# Shaping a nanobody for a single-stranded DNA-binding protein

To hold a protein rich in charged side chains, a binder must displace water from a surface that is largely comfortable wet, and repay that cost with close packing and well-aimed hydrogen bonds. Here that surface belongs to the single-stranded DNA-binding protein from Thermotogaceae, and the binder is a 118-residue nanobody. Every structure and binding outcome below comes from computation, not experiment.

Target: MPYFNRVILVGRITRDPETRYTTSGRMVATFNLAVNRPPRPDAEEVTDFIRIVTFGKLAEFAKMYLKKGQLILVEGELRLQRWQARDGTTRTTAEIWARDIRFLERKSVSETVEPEFEEEEETEFAESESQIENSDEDIFDDFWRESENPDEPPF

Starting nanobody: QVQLVESGGGLVQAGGSLRLSCAASRSIADFQLVGWYRQAPGKQRELVADILSNGRTNYADSVKGRFTIARDNAKNTAYLQMNSLKPEDTAVYYCNAAESLSPENELWGQGTQVTVSS

Backbone model:
Amino acid sequence: MPYFNRVILVGRITRDPETRYTTSGRMVATFNLAVNRPPRPDAEEVTDFIRIVTFGKLAEFAKMYLKKGQLILVEGELRLQRWQARDGTTRTTAEIWARDIRFLERKSVSETVEPEFEEEEETEFAESESQIENSDEDIFDDFWRESENPDEPPF
Amino acid sequence: QVQLVESGGGLVQAGGSLRLSCAASRSIADFQLVGWYRQAPGKQRELVADILSNGRTNYADSVKGRFTIARDNAKNTAYLQMNSLKPEDTAVYYCNAAESLSPENELWGQGTQVTVSS
Repeated sequence: MPYFNRVILVGRITRDPETRYTTSGRMVATFNLAVNRPPRPDAEEVTDFIRIVTFGKLAEFAKMYLKKGQLILVEGELRLQRWQARDGTTRTTAEIWARDIRFLERKSVSETVEPEFEEEEETEFAESESQIENSDEDIFDDFWRESENPDEPPF
Repeated sequence: QVQLVESGGGLVQAGGSLRLSCAASRSIADFQLVGWYRQAPGKQRELVADILSNGRTNYADSVKGRFTIARDNAKNTAYLQMNSLKPEDTAVYYCNAAESLSPENELWGQGTQVTVSS
């Protein structure tokens, strides 16, 4: 069965990533990406806030390296999560399950980059409970396995 | 096709210093992440230090204040300056680089031995 699901976004991180762990102990890191729409002279500026989900080693990297305000490129797959609200309506939440992340801003210095002591605000130590349902772990493992298989052709 | 070659390892007395180098077969400026891992006999490979293209660094707690990572785009080389070496720093040190944060884009060197005698 043919399929193709790929989303590429460029935007700025709105808050430092939140981390949690699945029941199997795999790290999950989440953040929102602020993606501006092309400006139009007669329209208000519009920014879309897109939920980005990272798993495993990519989540570890996101926790270590991603900070509020950074400009990044995200490549991943669109996932629509459906759930029932208390009023009985079906709600849909869109997420991008990231496969790759790149920084789009570089530190422009001499050809030697000295290590820096980080002068960061204390990041919040807010710990989130695991929010990944057990059924999502099967999809989660399949997604990770596909992204680690470089011989598969992209479309 | 892309190769990473480590150098600068060797035998040193405790308290001494070594500087590891990692040369890449293409421009080091193309990498989002360059770093060093180490593996002692019978142990898992562990992160020592890394540096991003935006200059942000990260260090293992065991090496903070003693080791310094840097990249030099003019010399196409990344460095790990290791000061105040301890016997527990004895390991094979591997250079690691990634063109993106995707695990599939990771490259590894063959490793260089660092031995710290007491």

Residues are numbered sequentially along each chain, without an antibody numbering scheme. Each round mutates the reference, the best design so far, which changes only when a variant beats it.

## Round 1: I28L

The starting binder has no reliable placement on the target, so I28 in CDR1 has no known partner. Does I28L make a better or a worse binder?

Prediction: Neither; it stays comparable. Swapping hydrophobic isomers leaves the placement unresolved.

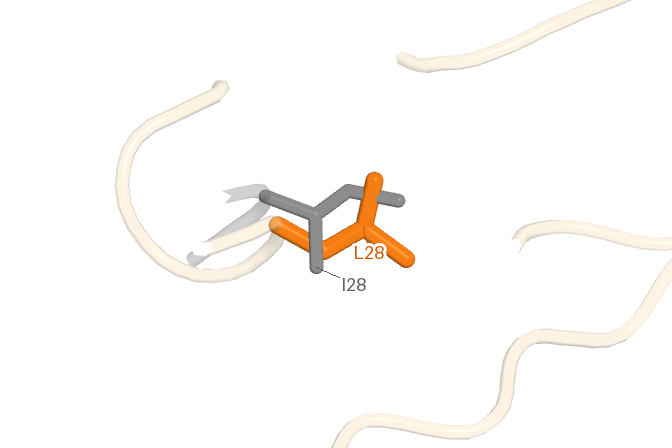
I28L, with no target residue close enough to draw; close-ups show old side chains in gray, new ones in orange and target residues in blue. In every panel, a dashed line is a polar contact in that particular model; the discussion ignores those that don't recur across predictions.

## Round 2: E104H

The binder's E104, in CDR3, has no assignable contacts. Does E104H reduce binding?

Prediction: No, binding holds. Removing this negative charge reveals no definite binding mode.

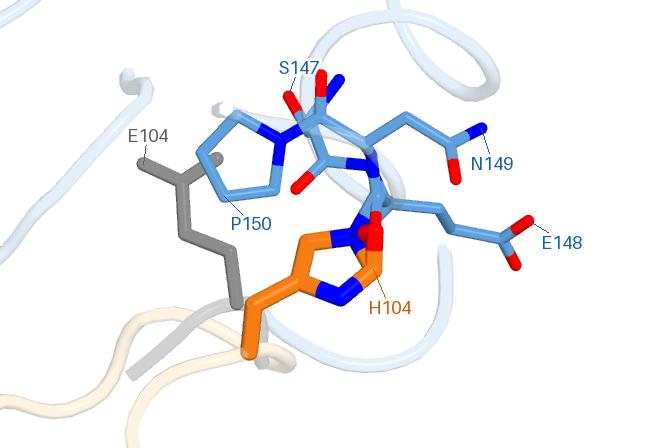
E104H with target S147, E148, N149 and P150.

## Round 3: N58K

Is N58K, at a CDR2 position with no established partner, an improvement over the reference?

Prediction: No, it is on par. Lysine could pair with one of the target's many carboxylates, but no dependable pairing emerges.

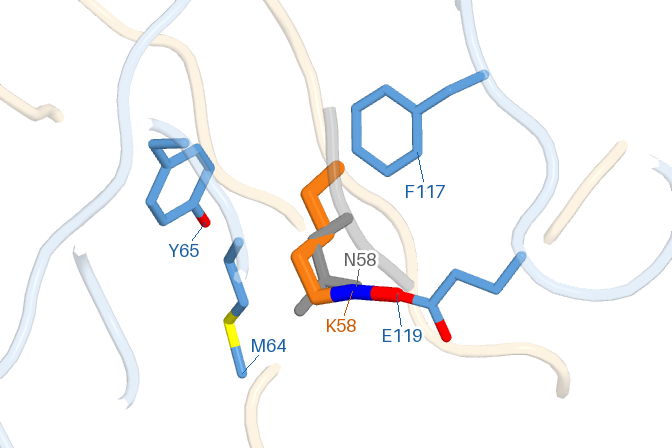
N58K with target M64, Y65, F117 and E119.

## Round 4: S100Y+N105G

Neither of these CDR3 residues has known contacts. Does S100Y+N105G give the target a stronger partner?

Prediction: No, a weaker one. One mutation adds bulk and the other flexibility, but with the complex still uncertain, neither can be singled out.

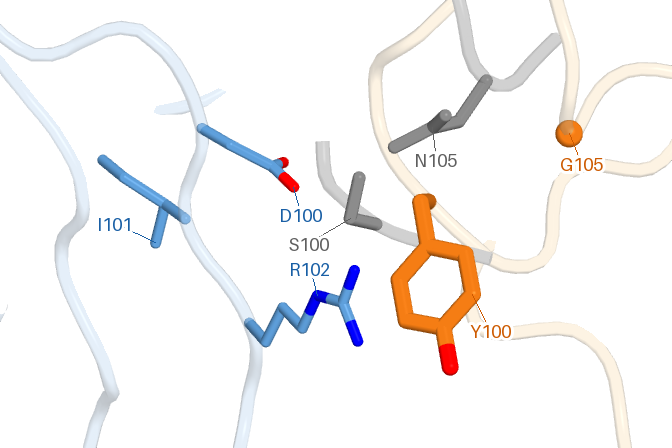
S100Y+N105G with target D100, I101 and R102.

## Round 5: A29S+P103L

The binder's A29 (CDR1) and P103 (CDR3) also lack defined partners. Is A29S+P103L a better or a worse binder?

Prediction: Neither; it is comparable. Adding a hydroxyl and releasing proline's backbone constraint do not settle the docking.

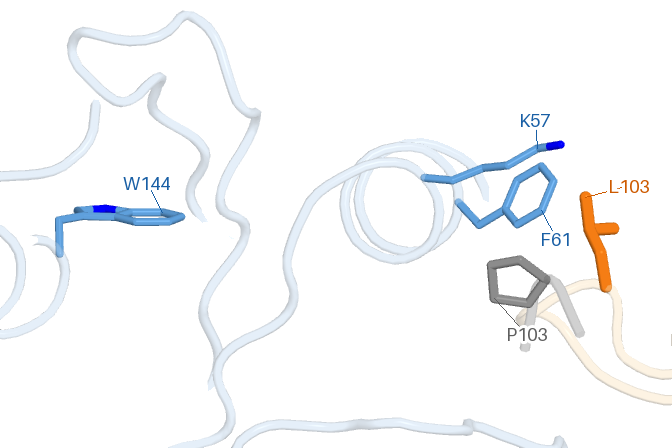
P103L with target K57, F61 and W144.

## Round 6: Y59K

What the binder's Y59 in CDR2 touches is unknown. Does Y59K weaken binding?

Prediction: No, binding holds. Trading a ring for a positive charge leaves the orientation undetermined.

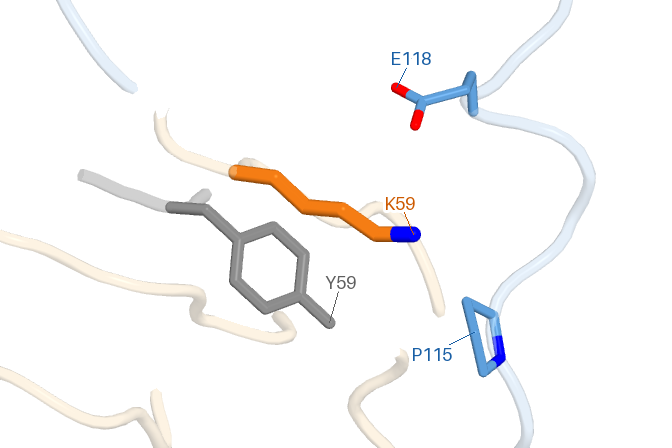
Y59K with target P115 and E118.

## Round 7: D50S+L101E

No contacts can yet be assigned to the binder's D50 (CDR2) or L101 (CDR3). Does D50S+L101E improve on the reference?

Prediction: No, it is a step backward. The pair moves a negative charge between loops and sacrifices a hydrophobic side chain, but there is no trustworthy geometry to explain the loss.

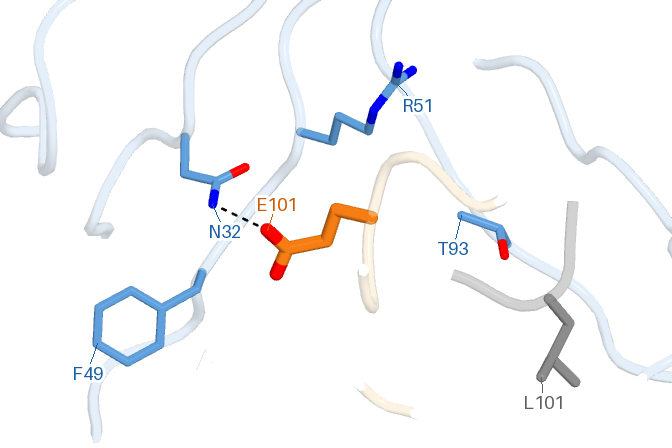
L101E with target N32, F49, R51 and T93, the old binder laid onto the new pose.

## Round 8: A29G+R56Y

The binder's A29 (CDR1) and R56 (CDR2) have no identified partners. Does A29G+R56Y make a stronger partner?

Prediction: No, a weaker one. The complex remains unresolved and the cause unclear, so the starting design stays the reference.

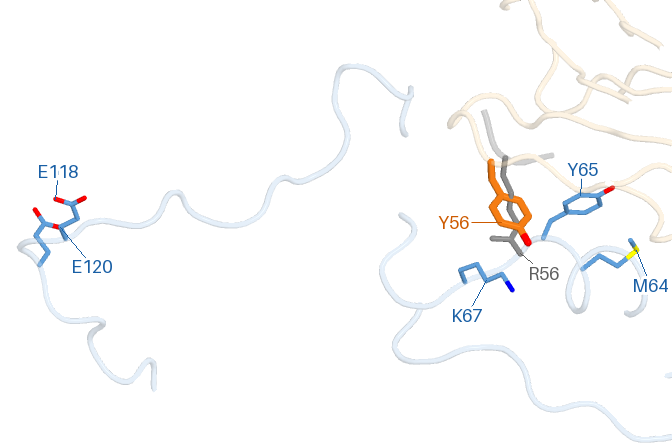
R56Y with target M64, Y65, K67, E118 and E120.

## Round 9: Q32S

The binder's Q32 in CDR1 has no established contacts. Does Q32S make a better or a worse binder?

Prediction: A better binder, and the new reference. A credible pose appears, with S32 packing against target F103 and hydrogen bonding to its backbone. Serine's short reach probably lets the loop approach this target strand more closely than glutamine allows.

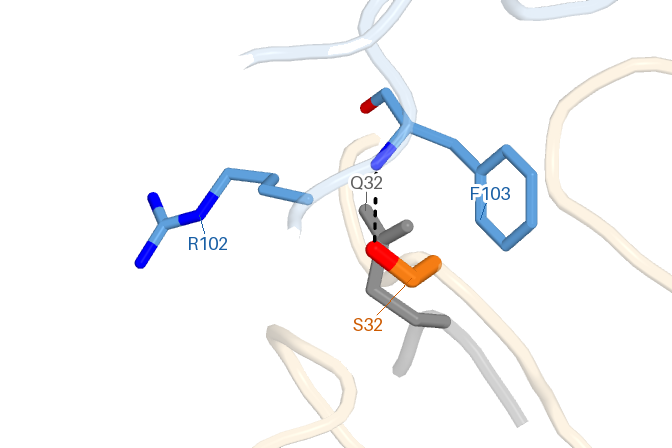
Q32S with target R102 and F103.

## Round 10: G55R

The binder's G55 in CDR2 just grazes target K107 and E111. Does G55R reduce binding?

Prediction: Yes, sharply, and the model no longer places the binder reliably. The loop may need glycine's backbone freedom, or arginine may crowd and repel target K107.

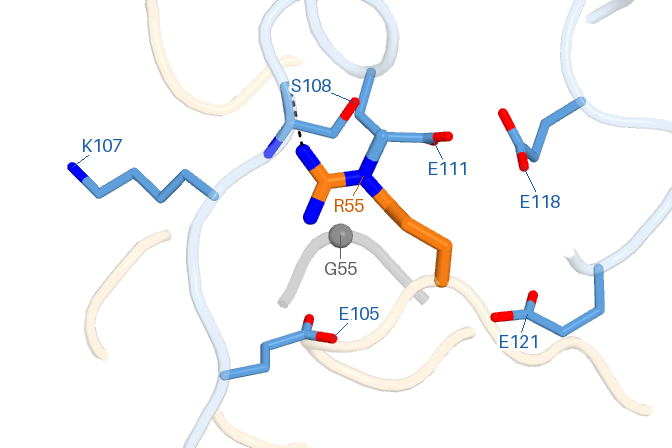
G55R with target E105, K107, S108 and E111.

## Round 11: P103F

The binder's P103 in CDR3 rests against target K57. Is P103F an improvement?

Prediction: Yes, a large one, and it becomes the reference. The binder shifts, and its new ring meets F61 on a target helix. Binder L101 gains packing against target Y65, and binder S102 a hydrogen bond to target D100. Aromatic packing plausibly seats the whole loop. Leucine here showed no gain in round 5, though alongside A29S and without S32.

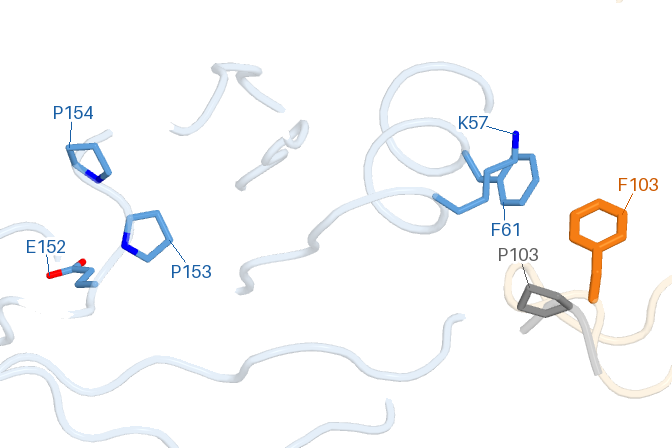
P103F with target K57, F61 and the tail residues E152, P153 and P154.

## Round 12: A29D+S53L

The binder's A29 (CDR1) and S53 (CDR2) both lie against target R106. S53 also hydrogen bonds to the backbone of target E105 and pairs backbone to backbone with target K107. Does A29D+S53L make a stronger partner?

Prediction: Yes, a stronger one, and both mutations are carried forward. The pose adjusts, and L53 spreads across target F103, L104, E105 and R106, keeping the K107 bond but losing the one to E105. D29 packs against target R106, while binder D30 loses its salt bridge to that arginine and binder N54 leaves target E105. Broader hydrophobic coverage may outweigh these losses, but neither mutation is tested alone.

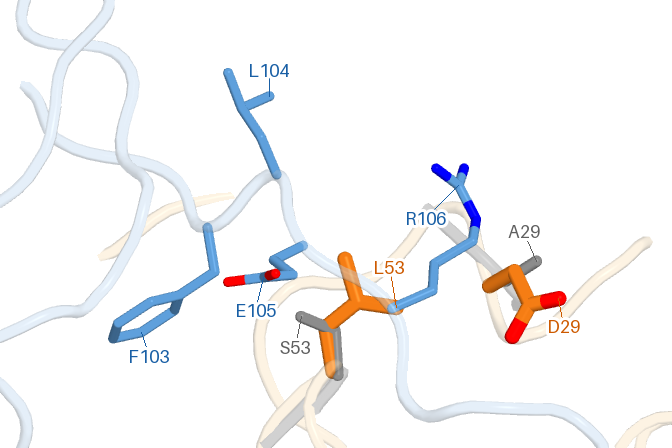
A29D+S53L with target F103, L104, E105 and R106, the old binder laid onto the new pose.

## Round 13: L101V

The binder's L101 in CDR3 nestles among target F61, Y65, L66, I101 and F103, and its backbone hydrogen bonds to that of target I101. Is L101V a better or a worse binder?

Prediction: A much worse binder, with no dependable pose. Valine is shorter and branches next to the backbone, so it probably cannot fill this hydrophobic pocket.

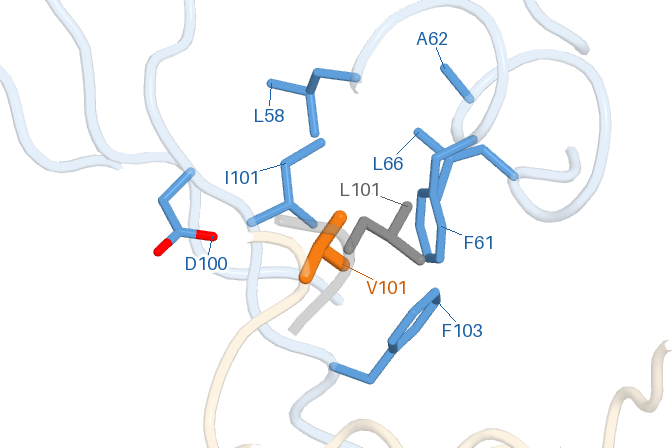
L101V with target L58, F61, A62, L66, I101 and F103.

## Round 14: L101Y

Does L101Y, replacing the same pocket-filling leucine, reduce binding?

Prediction: Yes, greatly, and the placement again becomes uncertain. Tyrosine may be too large and its hydroxyl costly to bury. Together with valine, this suggests that the pocket selects for shape as well as hydrophobicity.

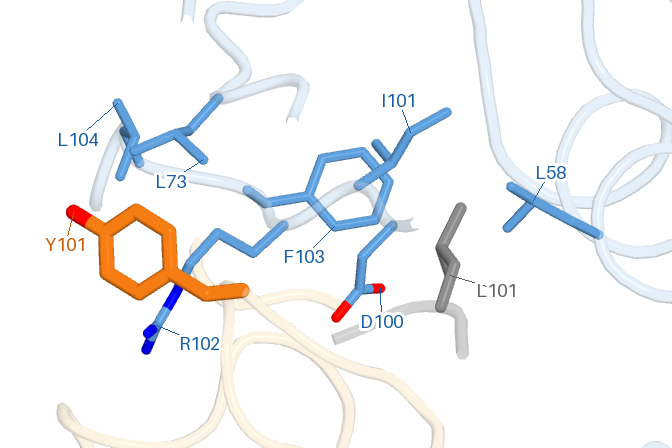
L101Y laid onto the earlier design's pose, with target L58, L73, I101, F103 and L104.

## Round 15: L33F

The binder's L33 in CDR1 leans on target Y65. Does L33F improve on the reference?

Prediction: No, it is a step backward. F33 touches both Y65 and F103 of the target, and binder L101 gains target L58 and A62 but loses target F103. Binder L53 loses its backbone bond to target K107, and binder S102 its packing against target D100. The larger ring seems to win contacts by displacing its neighbors.

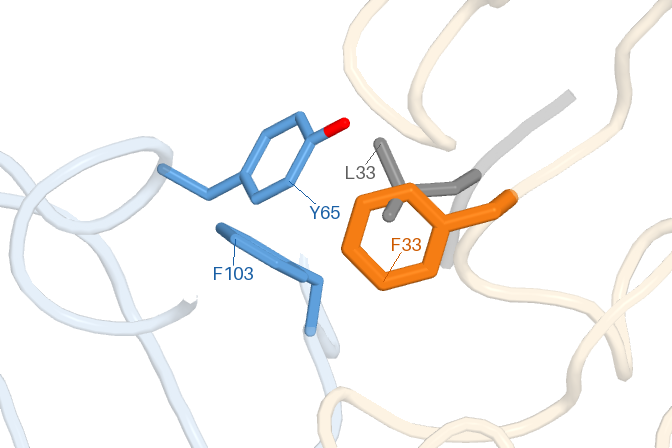
L33F with target Y65 and F103.

## Round 16: E99L+F103L

In CDR3, the binder's E99 only brushes target R102, and its F103 lies against target F61. Does E99L+F103L make a stronger partner?

Prediction: No, a weaker one. L99 packs against target R102 and L103 still reaches target F61, but the pose moves and binder L101 loses target F103. The cost could come from removing the ring, removing a negative charge near arginine, or both.

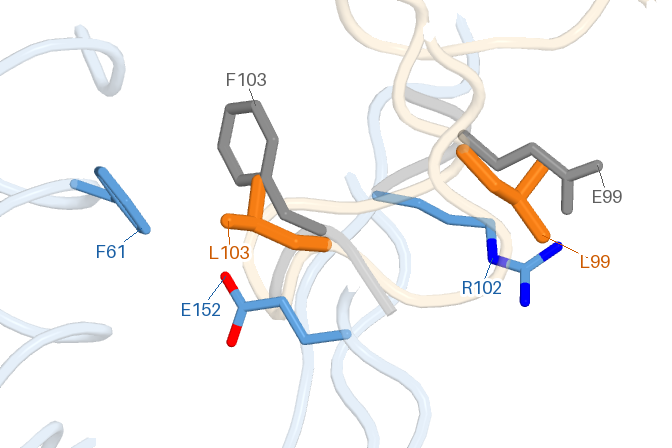
E99L+F103L with target F61, R102 and E152.

## Round 17: S32P

The binder's S32 in CDR1 touches target F103 and hydrogen bonds to its backbone. Is S32P a better or a worse binder?

Prediction: A far worse binder. Proline keeps the packing but cannot donate a hydrogen bond. The binder shifts, and its L53 comes away from target F103, L104 and E105. Serine's hydroxyl probably helps position the neighboring loop, though proline's rigidity may also contribute.

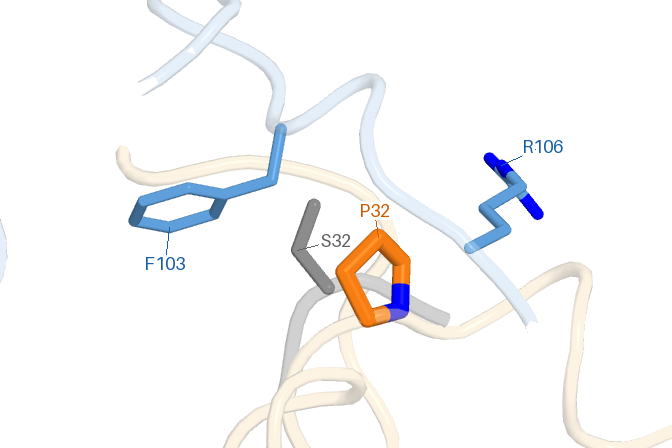
S32P with target F103 and R106, the old binder laid onto the new pose.

## Round 18: D50W

The binder's D50 in CDR2 packs against target Y65 and hydrogen bonds to it. Does D50W reduce binding?

Prediction: No, binding holds, and the reference is unchanged. W50 still contacts target Y65, but the hydrogen bond goes, as does binder L52's contact with that tyrosine. The indole's broad surface may roughly offset both losses.

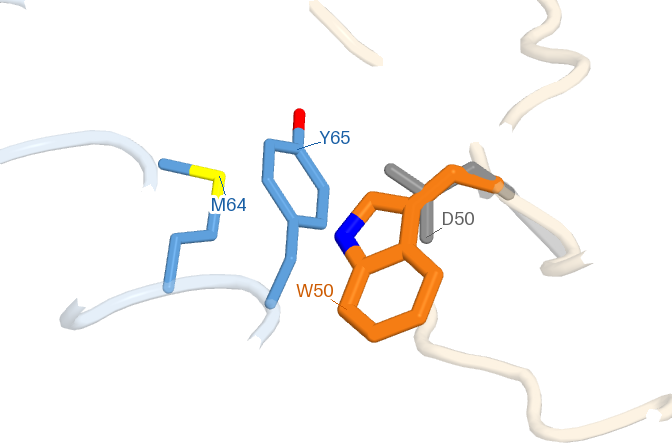
D50W with target M64 and Y65.

## What this target wants from a binder

The best design is A29D+Q32S+S53L+P103F. It is predicted to bind far better than the start, with moderate confidence in the modelled interface.

Final nanobody: QVQLVESGGGLVQAGGSLRLSCAASRSIDDFSLVGWYRQAPGKQRELVADILLNGRTNYADSVKGRFTIARDNAKNTAYLQMNSLKPEDTAVYYCNAAESLSFENELWGQGTQVTVSS

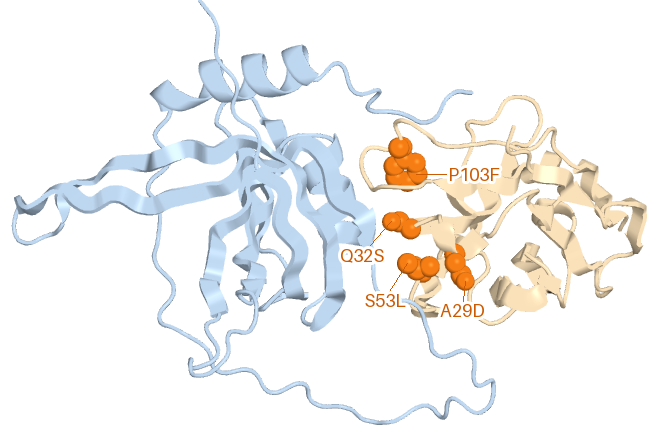
The whole final complex, with the target in pale blue, the binder in pale orange and the side chains that differ from the start as orange spheres.

The predictions favor a binder that fills the hydrophobic pocket between the target's F61–Y65 helix and its D100–F103 strand while hydrogen bonding along that strand. Leucine at binder position 101 appears to be the anchor, supported by an aromatic ring at 103 against target F61 and a small hydrogen-bond donor at 32 against the backbone of target F103. Binder S100 and S102 add hydrogen bonds to target D100.

Around this core, the predictions favor leucine at binder position 33 and, as a pair, leucine at 53 and aspartate at 29 beside target R106. Position 50 accepts either aspartate or tryptophan against target Y65. They disfavor valine or tyrosine at binder position 101, proline at 32, arginine in place of G55 and phenylalanine at 33, where an added contact comes at the expense of others.